The surface covered by the binder consisted of two helical stretches and the loop between them, on a four-helix bundle protein from Roseibacillus. It offered exposed hydrophobic side chains, bordered by basic residues on the helices and acidic residues in the loop. The binder was a nanobody (VHH). All structures and binding effects described here were computed, and none should be taken as an experimental result.

The target sequence, possibly one domain of a larger protein, was: MAKGTQYELQERTYQFAVSVRRVLSEEDLPPVCWEDSKQLLRSSGSVGANYIEANDSLSQRDKIYRMRVARKEASESRHWARLLSQTLPASLRDEMATIEDEADQLARILTTIVKKLPPAE

The starting nanobody sequence was: QVQLVETGGGLVQAGGSLRLSCATSGFTSSDYFMGWYRQAPGKERELVASIIFGISIYYADSVKGRFTISRDNAKNTISLEMNSLKPDDTAVYYCNIKTYGRGGSSNWGQGTQVTVSS

The two are predicted to dock like this:
């Protein structure tokens, strides 16, 4: 992956996490949404964190591991966003659907990156 | 319902620092959101920084890297450390707690004025 593309994806994962936090800050969250919201907050932050760690890794084995974790966290974020779309106030549901779609796109991108990584020795 | 008192504002030169404090009457397990907002003349009130569920932190892009939100449970306070202040940070700053159920999050204090001179 070219250097410019790595920076662009890093920023995109950061903005993804920010969008989750902004949407969950907009209105009161009924208690039924709280546990799923906590999970989404954790997983959405972890996508970028693990992507950064993969890019900073000193070994190919750790790079592959961290990139797989980043993909897993993106897929998990999609799952929590999908659940929240069922329980959030109607006013937030379109924004949560946008979050779900971005999580899906990030998971697809990270899947492709993982498939293209050289194998560990 | 929840009483919030902001302090720590003032006049400061660009590049300077201020620490805002928000005294609360106490935190409860229903308090899931704690945030700082600001409102400049002629603009809408905007979220600057927040703590969600006690652990997830948000910063607006305009303050990222310069402002730090924190919570002190022993003192029942929420703080905003503001460094590298710019004239564009001039606003009235308000703290807010969102609580599910009775009381809601509509309580706003008088706010504290921050003025950053160029």
């Amino acid at each position: 992956m070219a250097k410019g593309t790595q920076y662009e994806l890093q920023e995109r994962t950061y903005q993804f996490a920010v969008s989750v936090r902004r949407v969950l800050s907009e209105e009161d969250l009924p208690p039924v949404c709280w546990e799923d919201s906590k999970q989404l907050l954790r997983s959405s932050g972890s996508v970028g964190a693990n992507y950064i760690e993969a890019n900073d890794s000193l070994s190919q084995r750790d790079k592959i591991y961290r990139m797989r974790v980043a993909r897993k966290e993106a897929s998990e974020s999609r799952h929590w966003a999908r659940l929240l779309s069922q329980t959030l106030p109607a006013s937030l549901r379109d924004e949560m659907a946008t979050i779900e779609d971005e999580a899906d796109q990030l998971a697809r991108i990270l899947t492709t990156i993982v498939k293209k990584l050289p194998p560990a020795e | 319902q929840v009483q919030l008192v902001e302090t720590g504002g003032g006049l400061v030169q660009a590049g300077g620092s201020l620490r805002l404090s928000c005294a609360t009457s106490g935190f409860t397990s229903s308090d899931y959101f704690m945030g700082w907002y600001r409102q400049a003349p002629g603009k809408e009130r905007e979220l600057v920084a927040s703590i969600i569920f006690g652990i997830s932190i948000y910063y607006a892009d305009s303050v990222k890297g310069r402002f730090t939100i924190s919570r002190d449970n022993a003192k029942n306070t929420i703080s905003l450390e503001m460094n590298s202040l710019k004239p564009d940070d001039t606003a009235v700053y308000y703290c807010n707690i969102k609580t599910y159920g009775r009381g809601g999050s509509s309580n706003w204090g008088q706010g504290t004025q921050v003025t950053v001179s160029s």

Residues were numbered sequentially along each chain, not by an antibody scheme. In the starting model, CDR2 lay across the helices, with I52, F53 and S56 gathered around target L41 and Y58 against target V18 and R21. In CDR1, Y32 hydrogen-bonded to the backbone of the target loop and F33 rested on target S25. In CDR3, K98 reached target S25 and D28 and Y100 lay beside target W34, while framework K64 touched target Y14. Each variant was made from, and compared with, the best design so far, termed the template.

The pair S30I and Y100F was predicted to be very harmful. Binder S30 had only grazed target W34, whereas Y100 had lain against target P30, P31 and W34. The variant could not be placed reliably on the target, so no new contacts were available to show whether the bulk added at position 30 or the hydroxyl lost at position 100 mattered more.

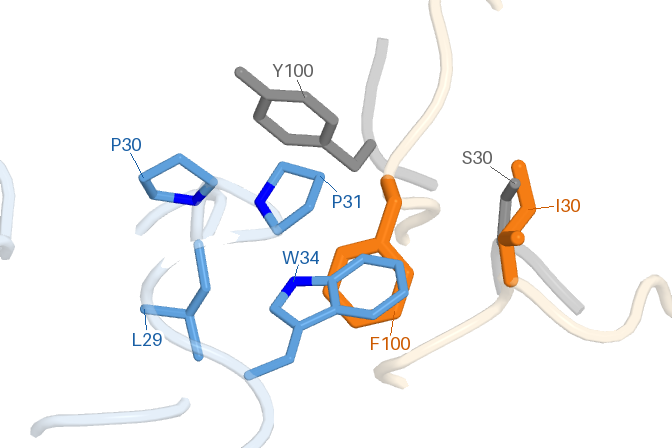
Y100F and S30I are overlaid on the earlier pose near target L29, P30, P31 and W34, with old side chains gray, new ones orange and target residues blue. Here and below, any dashes link polar atoms that lie close in one sampled model; the text counts only contacts that most of the models share.

With I52L and Y100I, predicted binding was greatly improved. Binder I52 had contacted target R21 and L41, whereas leucine lay against target L24 and L41. Its branch point, one carbon farther from the backbone, may have suited this hydrophobic patch better. At position 100, isoleucine kept the contact with target W34 but gave up the two prolines. The contributions were not separated, and both substitutions entered the template.

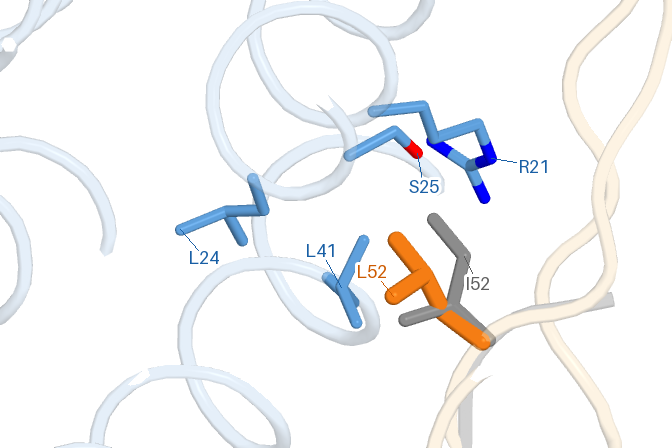
I52L is shown among target R21, L24, S25 and L41.

F53M with I57L was strongly disfavored by the calculation. Binder F53 had spanned target L29, W34, S37, K38 and L41, while I57 had scarcely reached target R21. No dependable binding mode emerged. A flexible methionine was plausibly a poor replacement for a flat ring on this surface, although I57L may have contributed.

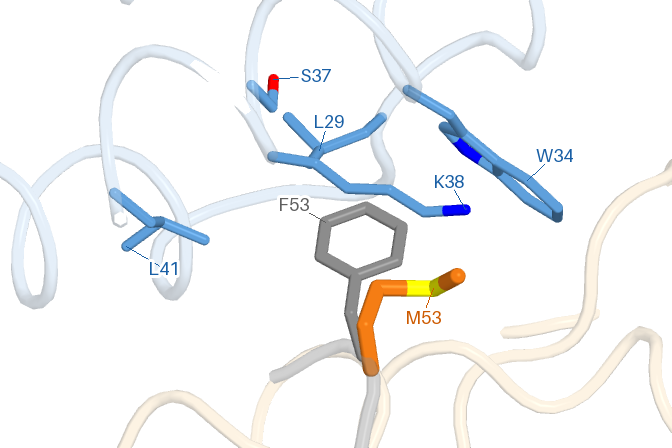
F53M is overlaid on the earlier pose beside target L29, W34, S37, K38 and L41.

Combining S30G with the reversion L52I was expected to hurt. Binder G30, like serine, only brushed target W34, while I52 returned to target R21 and L41 and lost L24. This supported a preference for leucine at position 52, though added flexibility from the glycine could not be excluded. The template kept S30 and L52.

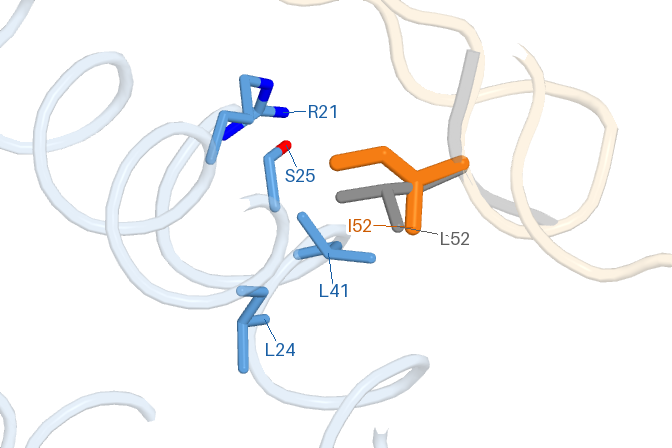
L52I is shown with target R21, L24, S25 and L41.

The variant carrying F53K and I57K was predicted to be severely damaging. Its position on the target was uncertain. In the template's arrangement, the two lysines would have brought positive charge near target K38 and R21, respectively, so repulsion may have compounded the loss of the aromatic ring.

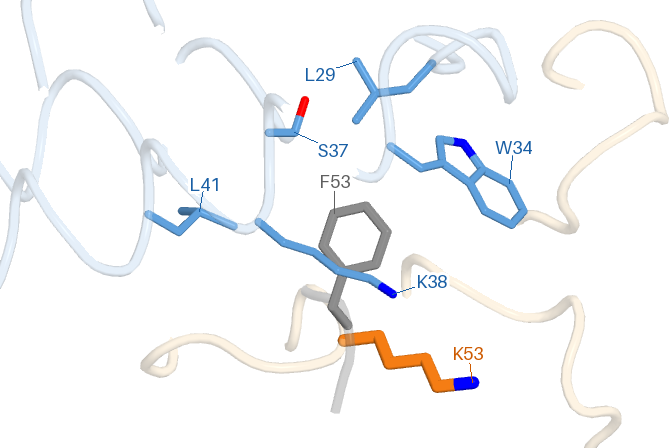
F53K is superimposed on the earlier pose near target L29, W34, S37, K38 and L41.

K98R, made alone in CDR3, was predicted to be helpful. The lysine had hydrogen-bonded to the backbone of target S25 and rested against target D28. Arginine preserved these contacts, added packing and a backbone hydrogen bond at target E27, and formed a salt bridge with D28. Since the charge was unchanged, the gain probably came from the broad guanidinium group, which can donate hydrogen bonds to several acceptors at once. R98 was carried forward.

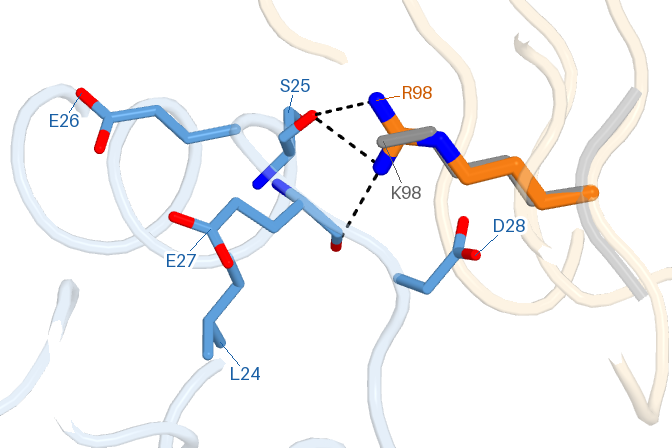
K98R is shown beside target L24, S25, E26, E27 and D28.

Predicted binding was sharply reduced by S30T together with F53N. The nanobody adopted a different orientation, in which N53 hydrogen-bonded to target Q15 and R22, away from the patch around target W34 that phenylalanine had covered. Binder T30 had no persistent contact. The new polar bonds apparently did not make up for the original hydrophobic packing.

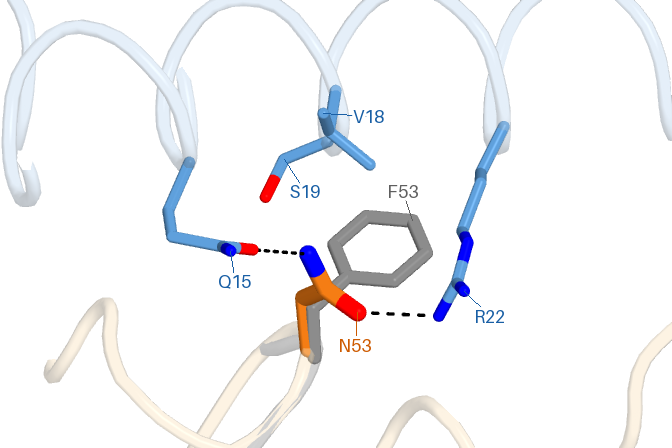
F53N is shown near target Q15, V18, S19 and R22, with the old binder laid onto the new pose.

Y58K and R98L were jointly expected to hurt considerably. In the template, binder Y58 lay against target V18, R21 and R22, and R98 held the acidic loop. The variant had no well-defined placement, and either change could have been responsible: lysine would have faced two target arginines, and leucine could supply neither side-chain hydrogen bonds nor a salt bridge.

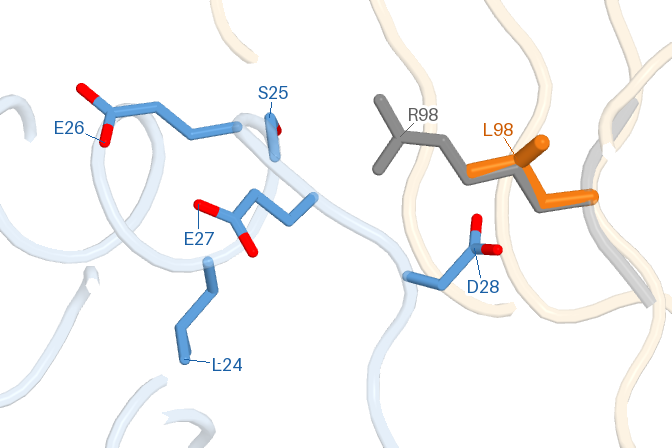
R98L is overlaid on the earlier pose alongside target L24 through D28.

The calculation heavily disfavored S30P paired with R98S. No credible complex was obtained. Serine at binder position 98 was uncharged and probably too short to reproduce the arginine's bonds to the target loop. Proline at binder position 30 replaced only a marginal contact with target W34, but may have constrained the CDR1 backbone.

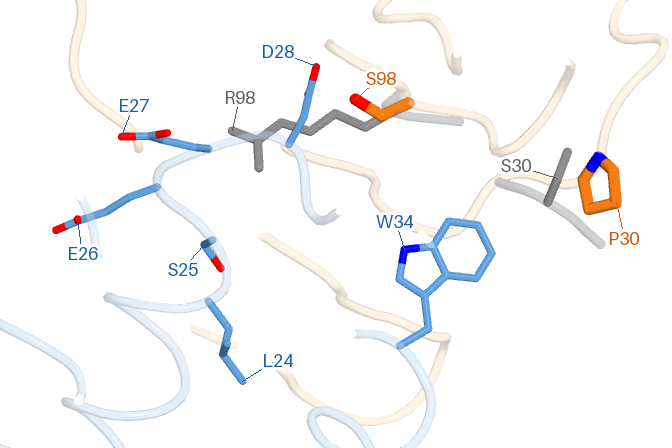
R98S and S30P are superimposed on the earlier pose with target L24 through D28 and W34.

Y58L with G101H was predicted to be highly damaging. Binder L58 retained target R21 but lost V18 and R22, and H101, like the glycine before it, made no lasting contact. Elsewhere, binder K64 gained a hydrogen bond to target Y14, while the template's hydrogen bond from binder S50 to target S25 disappeared. The pattern suggested that leucine covered too little of this helix, though it was not tested alone.

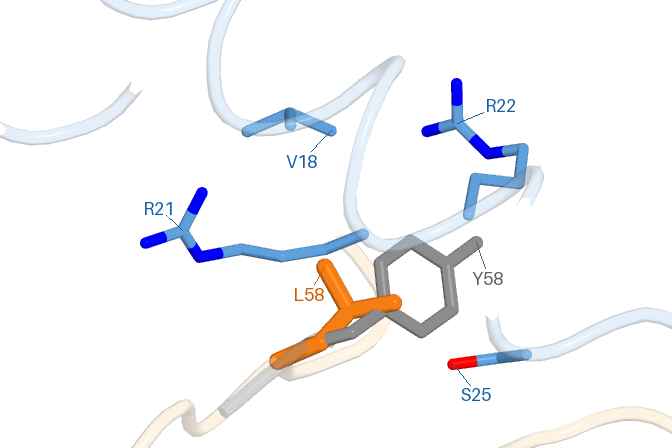
Y58L is shown against target V18, R21, R22 and S25.

When F53V was combined with S56Y, predicted binding was much reduced. Both original binder residues had touched target L41, and the variant could not be positioned with confidence. Valine presumably lacked the reach of phenylalanine, and a bulky tyrosine at position 56 may have crowded the same patch.

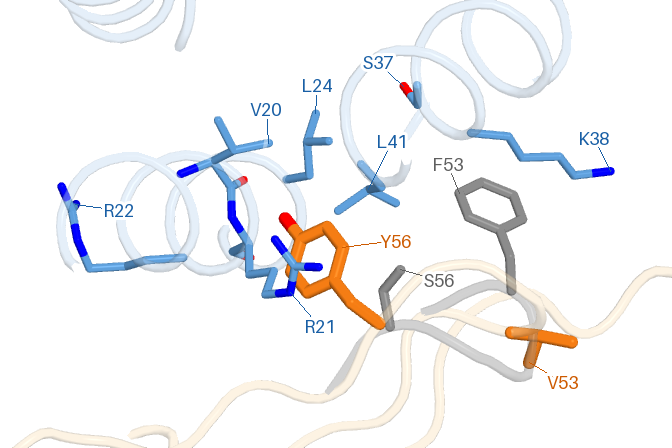
F53V and S56Y are overlaid on the earlier pose near target residues including R21, L24, S37, K38 and L41.

The single substitution L52G was predicted to be very harmful. It removed the side chain that had lain against target L24 and L41, and no reliable binding mode remained. The likely cause was a gap in the hydrophobic interface, perhaps together with a looser CDR2 backbone.

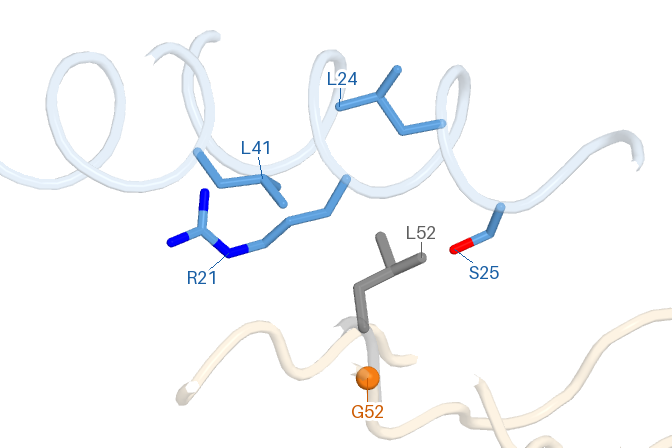
L52G is laid onto the earlier pose among target R21, L24, S25 and L41.

F53L together with the reversion R98K was strongly disfavored by the calculation. The nanobody moved, so that L53 met target V18 and S19, while K98 hydrogen-bonded to the backbone of target S91 and formed a salt bridge with target E95. Because lysine had supported the original orientation in earlier templates, the move more probably reflected the loss of the F53 ring.

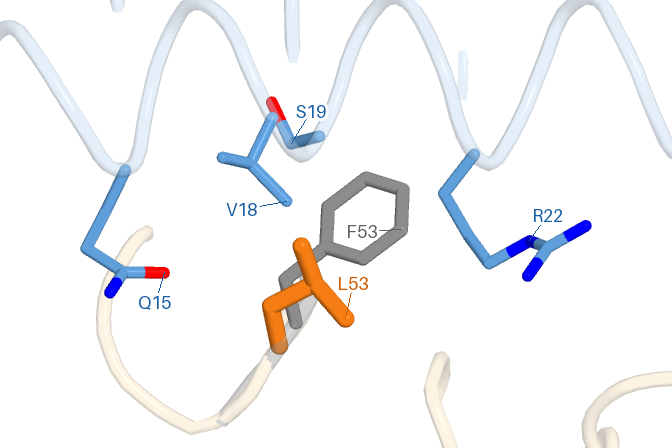
F53L is shown near target Q15, V18, S19 and R22, with the old binder superimposed on the new pose.

Y32F and S50N were expected to hurt substantially. Binder Y32 had hydrogen-bonded to the backbone of target L29 while contacting L29 and W34, and binder S50 had hydrogen-bonded to target S25. Each substitution removed a hydroxyl and may have broken one of these bonds, but the modelled complex was too uncertain to confirm this.

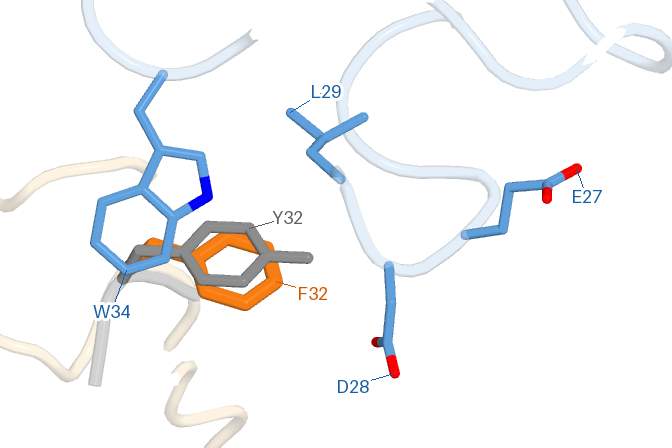
Y32F is shown beside target E27, D28, L29 and W34.

Predicted binding was also greatly reduced for S50R with I100M. No trustworthy arrangement was found. Arginine may have been too large for the space where binder S50 met target S25, and the effect of exchanging binder I100 for methionine beside target W34 could not be judged separately.

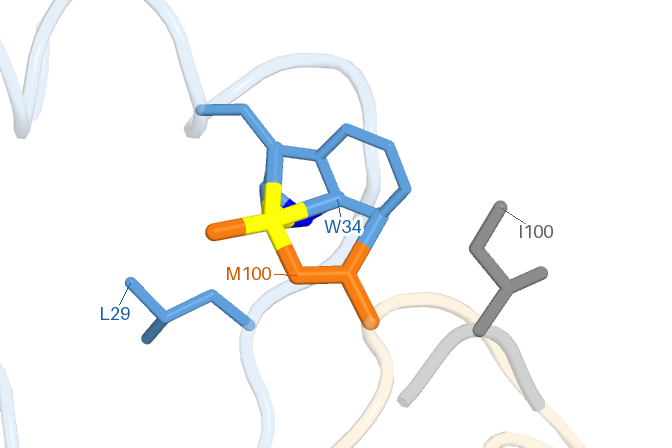
I100M is shown with target L29 and W34.

The combination of I55E and I100Q was predicted to be advantageous. Binder position 55 had no stable target contact before or after. Q100 only skimmed target P31 and W34, where isoleucine had packed against W34, and binder F53 lost its contact with target L29. These contacts did not explain the gain, although polar side chains may have suited exposed positions better. Both substitutions joined the template.

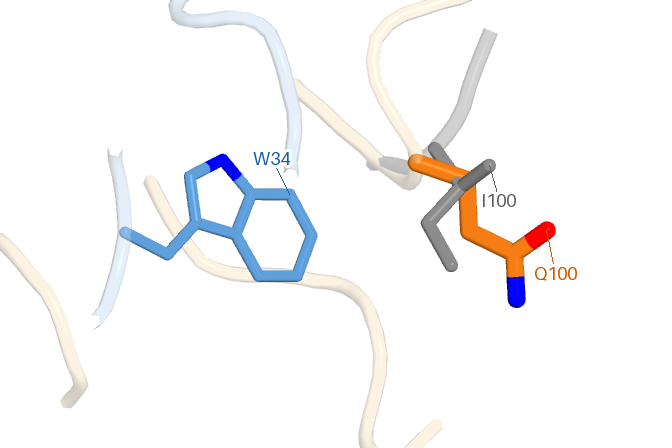
I100Q is shown next to target W34.

L52E on its own was predicted to be severely damaging. In the updated template, binder L52 touched target R21, L24 and L41, whereas the variant had no convincing placement. Glutamate might in principle have paired with R21, but burying a carboxylate against two leucines probably cost more than that pairing could return.

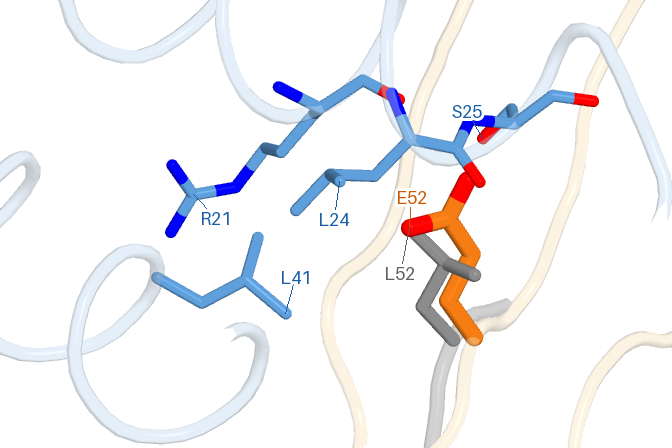
L52E is overlaid on the earlier pose among target R21, L24, S25 and L41.

The calculation strongly disfavored Y32L. Leucine kept the contact with target W34 but lost both the packing and the backbone hydrogen bond at target L29. Although binder F53 regained L29, binder R98 lost its hydrogen bonds to the backbone of target E26 and E27. The tyrosine therefore appeared both to hold the target loop directly and to help align it with R98.

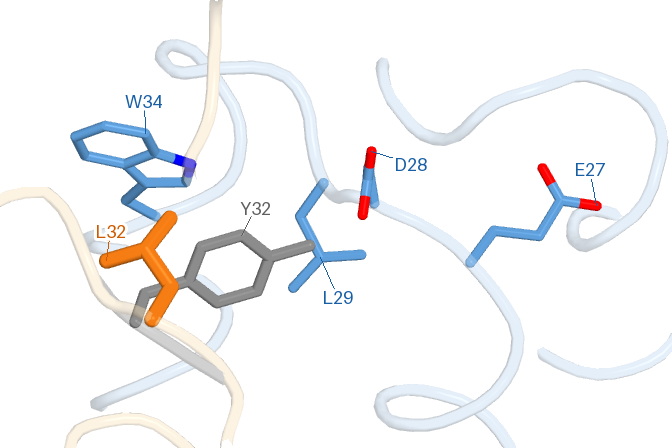
Y32L is shown beside target E27, D28, L29 and W34.

The best design overall was the template carrying I52L, I55E, K98R and Y100Q relative to the starting nanobody. Its predicted binding was greatly improved over the start, and its interface was modelled with confidence.

Its sequence was: QVQLVETGGGLVQAGGSLRLSCATSGFTSSDYFMGWYRQAPGKERELVASILFGESIYYADSVKGRFTISRDNAKNTISLEMNSLKPDDTAVYYCNIRTQGRGGSSNWGQGTQVTVSS

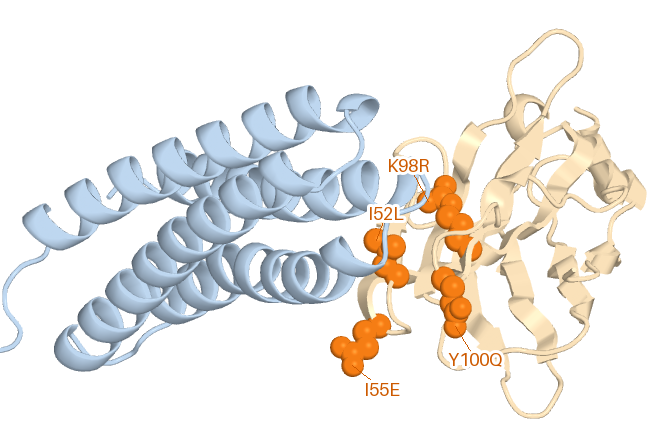
The whole final complex is shown with the target pale blue, the binder pale orange and the side chains that differ from the start as orange spheres.

Taken together, the predictions favored a binder that covered the helices with hydrophobic side chains and met the acidic loop with hydrogen-bond donors. On the helices, they favored leucine at binder position 52 against target R21, L24 and L41, phenylalanine at 53 across target W34, S37, K38 and L41, and tyrosine at 58 along target V18, R21 and R22. At and beside the loop, they favored tyrosine at 32 for the backbone of target L29, arginine at 98 for target D28 and the preceding backbone, and a small serine at 50 for target S25. Binder F33 and S56 supplied further packing, while peripheral positions 55 and 100 accommodated polar residues. The evidence was most direct at positions 32, 52 and 98, the only ones changed singly. The predictions argued against emptying or charging position 52, replacing the aromatic residues at 32, 53 or 58, enlarging position 50, or shortening the arginine at 98.